# Substitutions in a nanobody against D-ribose pyranase

Our target is D-ribose pyranase from Clostridia.

Target sequence: MKKRGILNERISGAIAGLGHMDQMIICDAGFPVPKNTEKIDLALSSGIPSFKDTLKGVLSEMVVEKIVLAAETEKVSPQFYQWLREVFVNQECEVVPHAQLKELSKEVKFVIRTGEFIPYANILLIAASQPEGFKQGFDVEIK

Starting nanobody, numbered sequentially along the chain: DVQLQASGGGSVQAGGSLRLSCVASQNVSSFIAIGWYRQVPGSQRERVALILGNFPQYAGSVEGRFTISRDNAKNSIYLQMNNLKPEDSAVYYCRALDDNLYWGQGTQVTVSS

The predicted pose of the binder on its target:
Amino acid sequence: MKKRGILNERISGAIAGLGHMDQMIICDAGFPVPKNTEKIDLALSSGIPSFKDTLKGVLSEMVVEKIVLAAETEKVSPQFYQWLREVFVNQECEVVPHAQLKELSKEVKFVIRTGEFIPYANILLIAASQPEGFKQGFDVEIK
Amino acid sequence: DVQLQASGGGSVQAGGSLRLSCVASQNVSSFIAIGWYRQVPGSQRERVALILGNFPQYAGSVEGRFTISRDNAKNSIYLQMNNLKPEDSAVYYCRALDDNLYWGQGTQVTVSS
């Protein structure tokens, strides 16, 4: 068993496969994931898992340099939008129409579908090249 | 329902060092983000250092001089501030983010030239 981090097999493998500028999406339950895009479907039931819990898991293993949000998220779900902006205070943020976010979803490496019902609870994450916290070697010593 | 208690502020001459501490009422690794903001009177609070997930991030003005860390056994985060400058003088606040957004009470840092 892994000592820490994400337990989900598909998410762990997908994040490990991200290179610099690779893209992924965390989406709500209603987001139309493109037919040819890899979908990791976690949605169990209404609100389960939440977007916020899913994001927390992803960010424990993924370094993000830029995010893309829909303008409709700020308009329709302003408290959720403000929460996202407080989480990603250091990352570049691009805001686009939701229709454009759907087009971008055709080009991402994978999409994680949550059970989230907050309207327009979708984020595109762009991977950074060098995580500041990445340590030299492993955290295990063999003597 | 989350409480954050910051301490370790004080007065120091330029070039000096200080270490701030923030004790949380829950495990500090349970937050999506936790870190430090600062505020000069009349200005908005600005980010100083933030652990997002497991990855530390810094404002450009403090990079290389400040180090954020956490200690899960003590439910604490720290800000080691080295080579302090007069422009680092501010009230420093700890901040935690999970489902909700939390602020601690501030601790004053004063750097004299």

Every structure and every effect on binding here is predicted by computation, not measured.

## Serine 29 to aspartate

Predicted engagement of the target intensifies with serine 29 to aspartate, and this variant becomes our baseline. Old and new side chains in CDR1 only graze target Lys56, while binder Arg47 loses its packing against target Val89. A negative charge near the lysine may help, but the contacts don't explain the gain.

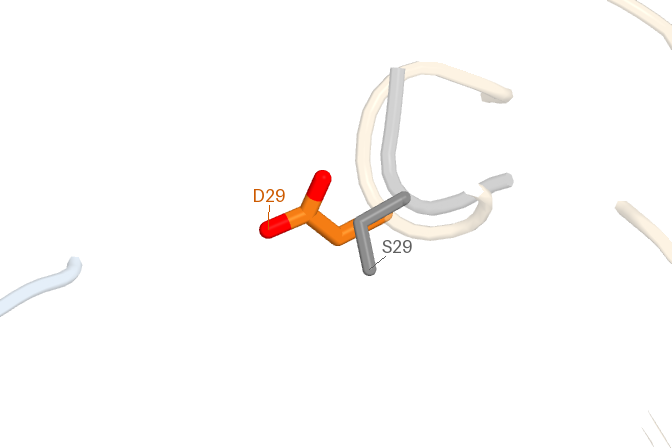
Serine 29 to aspartate, with the old side chain gray and the new one orange; target residues, blue in these close-ups, are too distant to appear here. Dashes in these pictures mark polar contacts in a single prediction; the text follows the consensus of the predictions, so the two can differ.

## Phenylalanine 55 to arginine, asparagine 100 to serine, leucine 101 to glutamate

The predicted change in binding is a large decrease, with no reliable placement of the nanobody. In the baseline, Phe55 lies against target residues 61 to 63 and Pro131, Leu101 meets target Glu86, and Asn100 has no lasting partner. Charging a greasy contact could be costly, as could putting glutamate beside glutamate, but we can't separate them.

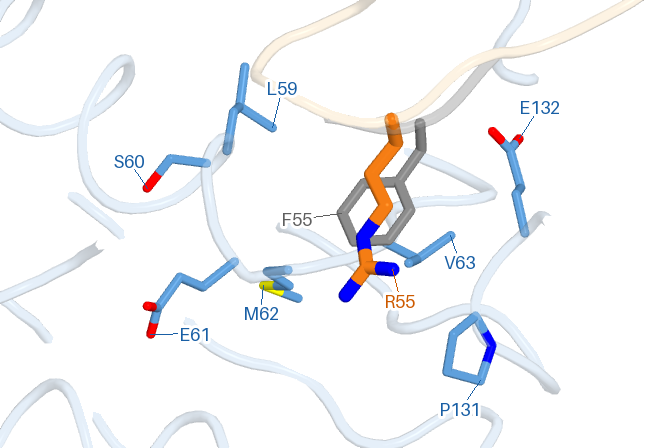
Phenylalanine 55 to arginine, near target Glu61, Met62, Val63 and Pro131.

## Glutamine 57 to tyrosine

Now, when it comes to glutamine 57 to tyrosine, predicted binding gets much worse. Gln57 in CDR2 hydrogen-bonds to target loop residues Asn90 and Gln91. The variant has no dependable pose, so we can't see what the ring does in this setting.

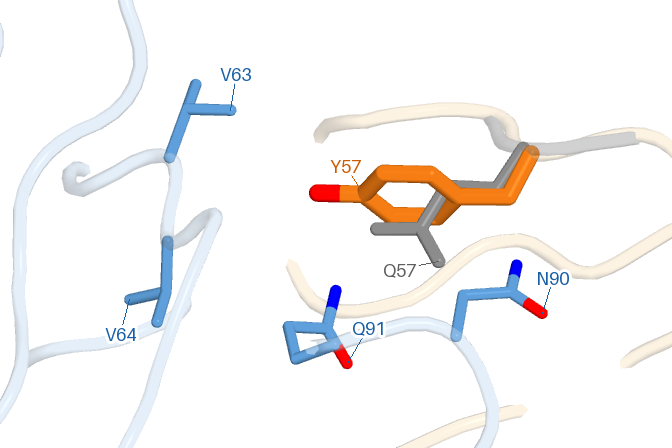
Glutamine 57 to tyrosine, laid onto the earlier design's pose, with target Asn90 and Gln91.

## Glycine 53 to methionine

Modelled engagement wanes with glycine 53 to methionine. Where glycine hardly reaches the target, methionine rests along its helix at Lys56, Leu59 and Ser60. But binder Ile32 loses target Leu55, and binder Leu52 loses Leu59 and Phe88. The new contacts seem to come at the expense of existing ones.

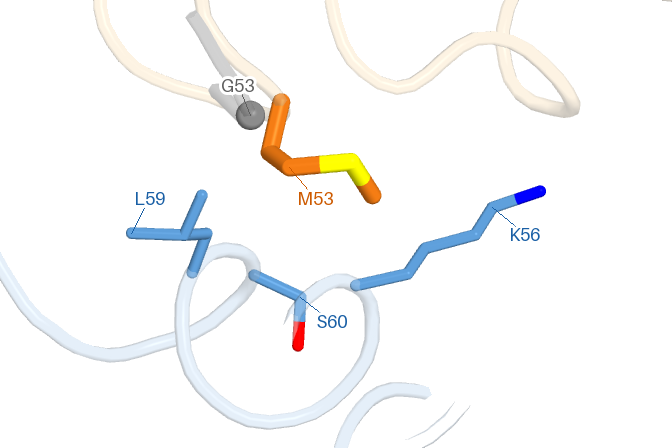
Glycine 53 to methionine, with target Lys56, Leu59 and Ser60.

## Aspartate 29 to glutamine

For aspartate 29 to glutamine, we get a predicted decrease in binding. The faint contact with target Lys56 goes, and binder Arg95 loses its hydrogen bond to the target's Glu86 backbone. Binder Asp99 gains a backbone hydrogen bond to target Lys52, but approaches the like-charged Asp53. This fits a preference for negative charge at 29 without proving it.

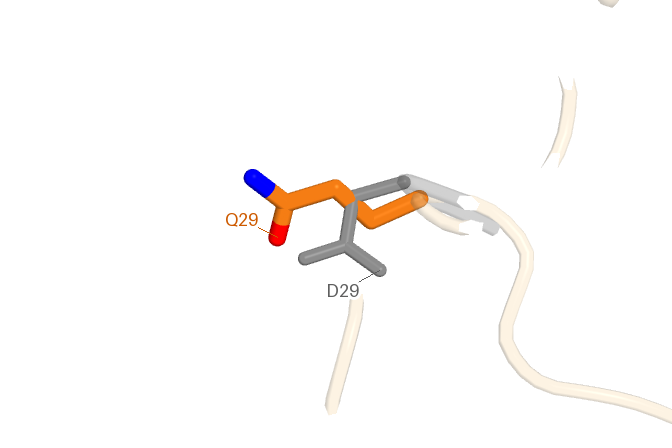
Aspartate 29 to glutamine, with no target residue near enough to draw.

## Alanine 33 to asparagine, glycine 53 to methionine, glutamine 57 to tyrosine

With these three together, predicted binding gets better, and we have a new baseline. Ala33 has no regular partner, whereas asparagine hydrogen-bonds to the backbone of target Glu86 and Val87. Met53 again lines the helix, and Tyr57 sits against target Asn90 while hydrogen-bonding to Gln91. In CDR3, Leu97 picks up target Trp83, and Asp99 forms a salt bridge with target Lys52.

Notice that the methionine and the tyrosine each hurt alone. Perhaps Asn33 anchors a pose that accommodates them, but it is never tested by itself, so the credit belongs to the combination.

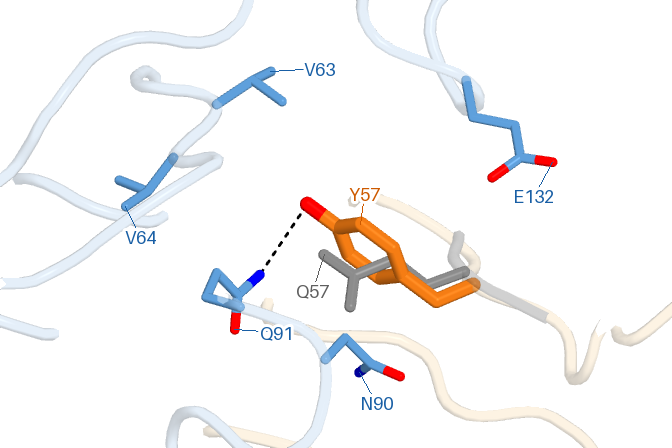
Glutamine 57 to tyrosine, with target Val63, Val64, Asn90 and Gln91.

## Leucine 50 to alanine, tyrosine 58 to arginine, arginine 95 to histidine

Predicted engagement by this variant falls sharply, leaving no trustworthy pose. In the baseline, Leu50 only brushes the target and Tyr58 has no consistent contact, but Arg95 holds target Glu86 by a salt bridge and a hydrogen bond to its backbone. Histidine, shorter and mostly neutral, is a plausible culprit, though it isn't isolated.

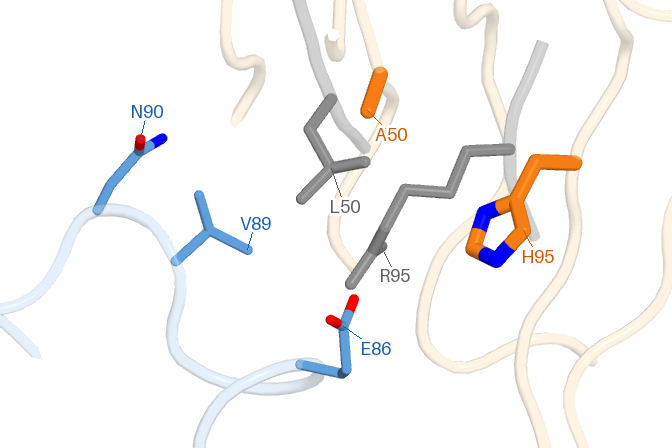
Arginine 95 to histidine and leucine 50 to alanine, with target Glu86, Val89 and Asn90.

## Leucine 50 to proline, leucine 52 to tyrosine, tyrosine 57 to glutamate

The computed effect on binding is a large decrease, and the complex becomes uncertain. Both baseline leucines touch the target lightly, Leu52 near its Leu59 and Phe88, while Tyr57 engages Asn90 and Gln91. Proline may distort the strand, tyrosine may crowd position 52, and glutamate replaces a ring with a charge. Any could contribute.

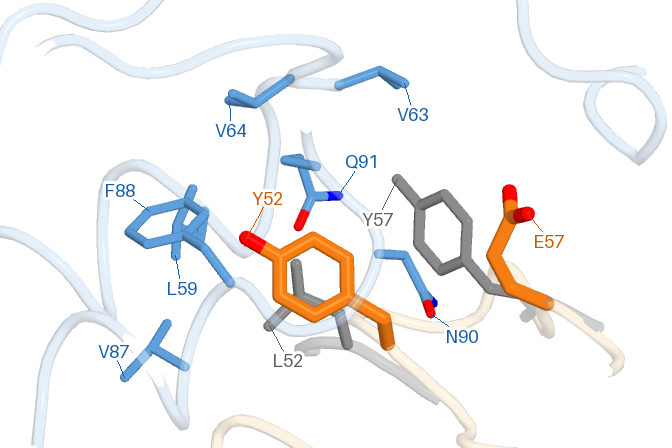
Leucine 52 to tyrosine and tyrosine 57 to glutamate, near target Leu59, Phe88, Asn90 and Gln91.

## Serine 30 to arginine, isoleucine 34 to valine

Now, for this pair, predicted binding gets better, and both substitutions join the baseline. Ser30 just skims target Lys56, whereas Arg30 makes a backbone hydrogen bond to it. Neither residue at 34 contacts the target consistently. Serine makes that same bond in the starting design, so I suspect loop positioning matters more than arginine's charge. Either substitution could be responsible.

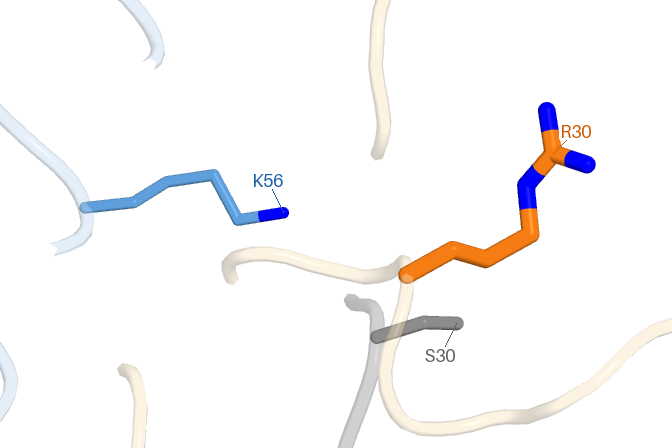
Serine 30 to arginine, with target Lys56.

## Asparagine 54 to aspartate, tyrosine 57 to glutamine

Engagement by this variant is predicted to wane. Asn54 hydrogen-bonds to the backbone of target Ser60, but aspartate, lacking the amide's donor, drops out of contact. Gln57 still meets target Asn90 but misses the bond to Gln91, and binder Leu52 loses target Phe88. We can't apportion the cost.

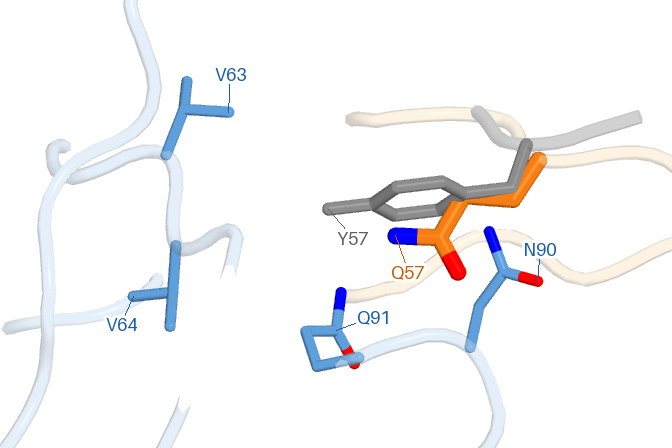
Tyrosine 57 to glutamine, with target Asn90 and Gln91.

## Tyrosine 57 to histidine

The predicted change for tyrosine 57 to histidine is a decrease in binding. The smaller ring keeps its contact with target Asn90 but loses the hydrogen bond to Gln91. This single substitution suggests that, in the present baseline, tyrosine's longer reach is useful.

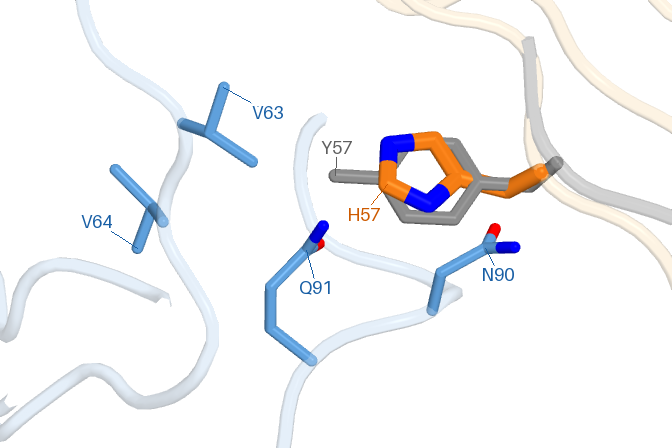
Tyrosine 57 to histidine, with target Asn90 and Gln91.

## Leucine 52 to arginine, tyrosine 57 to histidine, leucine 97 to valine

When it comes to this trio, modelled binding gets much worse, and no convincing pose emerges. Baseline Leu52 nestles against target Leu59 and Phe88, and Leu97 against Trp83, Glu86 and Val87. Histidine alone costs less, so a charge at the hydrophobic 52 site, a shorter side chain at 97, or both probably add to the damage.

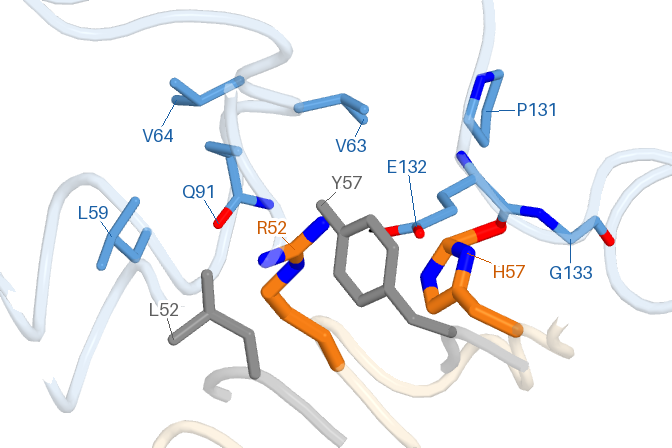
Leucine 52 to arginine and tyrosine 57 to histidine, near target Leu59, Val63 and Gln91.

## Methionine 53 to tyrosine, phenylalanine 55 to arginine, tyrosine 57 to aspartate

Predicted engagement drops steeply with these substitutions, and the nanobody can't be placed reliably. They remove the flexible methionine along the target helix, the phenyl ring against target Val63, Pro131 and Phe134, and the tyrosine that reaches target Gln91. With so much of CDR2 altered, we can't single out a cause.

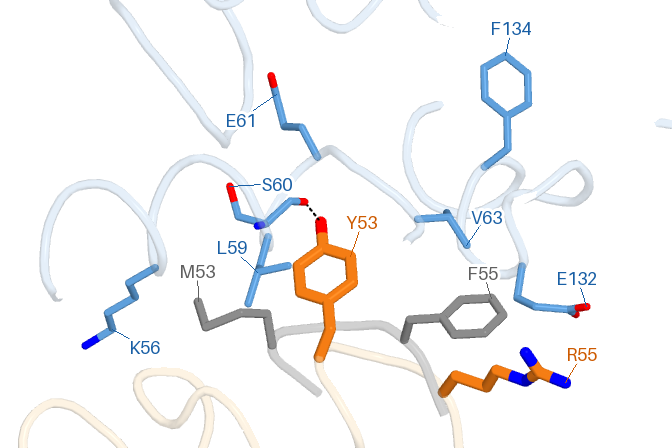
Methionine 53 to tyrosine and phenylalanine 55 to arginine, near target Lys56, Leu59, Val63 and Phe134.

## Asparagine 33 to tryptophan

For asparagine 33 to tryptophan, the prediction is a large decrease in binding. Tryptophan still hydrogen-bonds to the target's Glu86 backbone, but now only leans on Val87. Binder Ile32 loses target Leu55, and binder Leu52 loses Leu59 and Phe88. The bulky ring probably props the surfaces apart.

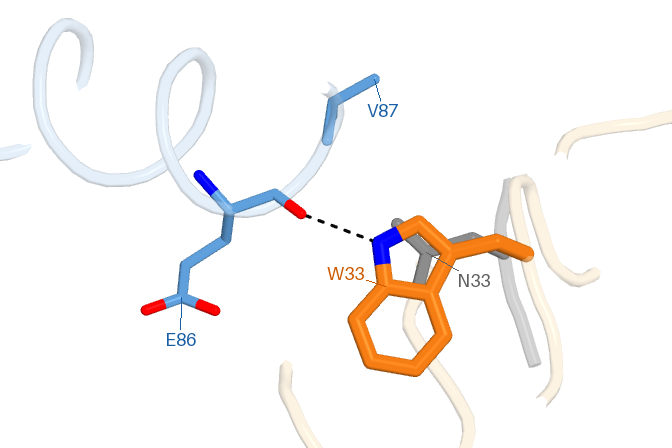
Asparagine 33 to tryptophan, with target Glu86 and Val87.

## Tyrosine 57 to phenylalanine, leucine 101 to lysine

Now, with this pair, predicted binding gets much worse. Phenylalanine stays against target Asn90 but has no hydroxyl for Gln91. Lys101 makes a salt bridge to target Glu86, which leucine only grazes. Meanwhile, binder Phe55 loses target Phe134 and Leu97 loses Trp83, although Ile32 gains Leu59. So a new salt bridge doesn't guarantee a better interface.

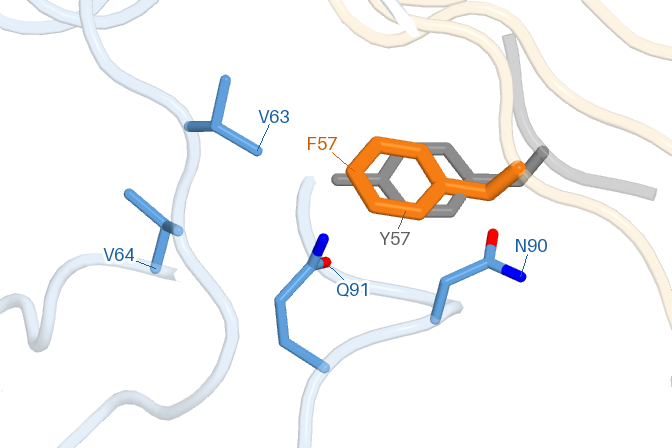
Tyrosine 57 to phenylalanine, with target Asn90 and Gln91.

## Asparagine 54 to tyrosine

Modelled engagement persists about unchanged with asparagine 54 to tyrosine, and we keep the baseline. Tyrosine rests on target Ser60 without the hydrogen bond to its backbone. Binder Asp29 gains a backbone bond to target Lys56, and Ile32 reaches target Leu59. These may compensate, so asparagine's bond looks dispensable.

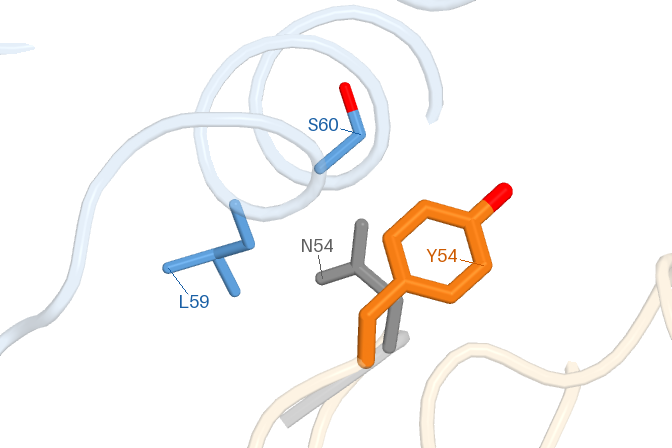
Asparagine 54 to tyrosine, with target Leu59 and Ser60.

## Phenylalanine 55 to lysine

The predicted change for phenylalanine 55 to lysine is a large decrease in binding, with no credible pose. Target Val63, Pro131 and Phe134 form a nonpolar patch, which presumably suits a ring far better than a charged amine. That also fits both variants carrying arginine here.

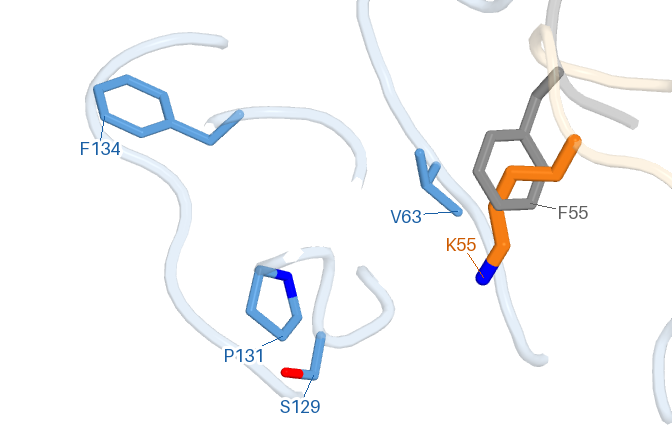
Phenylalanine 55 to lysine, with target Val63, Pro131 and Phe134.

## Aspartate 98 to tyrosine

When it comes to aspartate 98 to tyrosine, predicted binding gets much worse. The backbone hydrogen bond to target Trp83 survives, and binder Asp29 gains one to Lys56, but neighbouring Asp99 loses its salt bridge with target Lys52. A shift in CDR3 is possible, though the contacts hardly explain so large a drop.

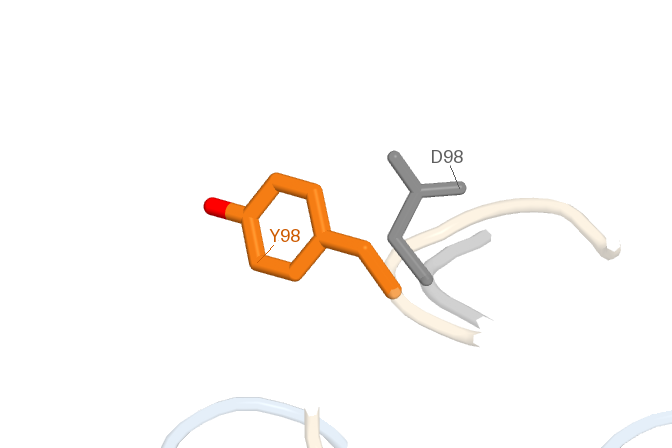
Aspartate 98 to tyrosine, with no target residue near enough to draw.

## What the target wants

Our best design is the baseline from the step that adds Arg30 and Val34, and it also carries Asp29, Asn33, Met53 and Tyr57. It is predicted to bind far better than the start, with a confidently modelled interface.

Final sequence: DVQLQASGGGSVQAGGSLRLSCVASQNVDRFINVGWYRQVPGSQRERVALILMNFPYYAGSVEGRFTISRDNAKNSIYLQMNNLKPEDSAVYYCRALDDNLYWGQGTQVTVSS

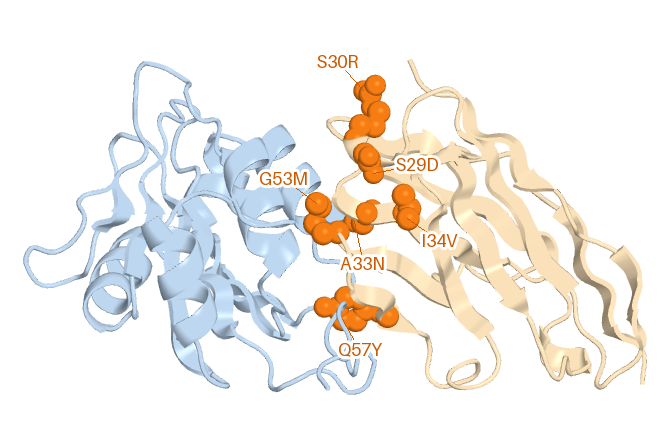
The final complex, with the target pale blue, the binder pale orange and side chains that differ from the start as orange spheres.

The predictions favor a nonpolar centre: binder Ile32, Leu52, Met53 and Leu97 against the target's helices and Phe88, with Phe55 on Val63, Pro131 and Phe134. Around it, they favor a compact hydrogen-bond donor at binder position 33 for the target's Glu86 and Val87 backbone, and tyrosine at 57 reaching Gln91. Met53 and Tyr57 pay off only when introduced together with Asn33.

The favored design also pairs binder Arg95 with target Glu86 and binder Asp99 with target Lys52, and keeps aspartate at 29 and 98. Position 54 accepts asparagine or tyrosine.

The predictions argue against positive charge at 55, great bulk at 33, tyrosine at 98, and giving up the Gln91 hydrogen bond. Above all, they favor new contacts that leave the existing packing intact.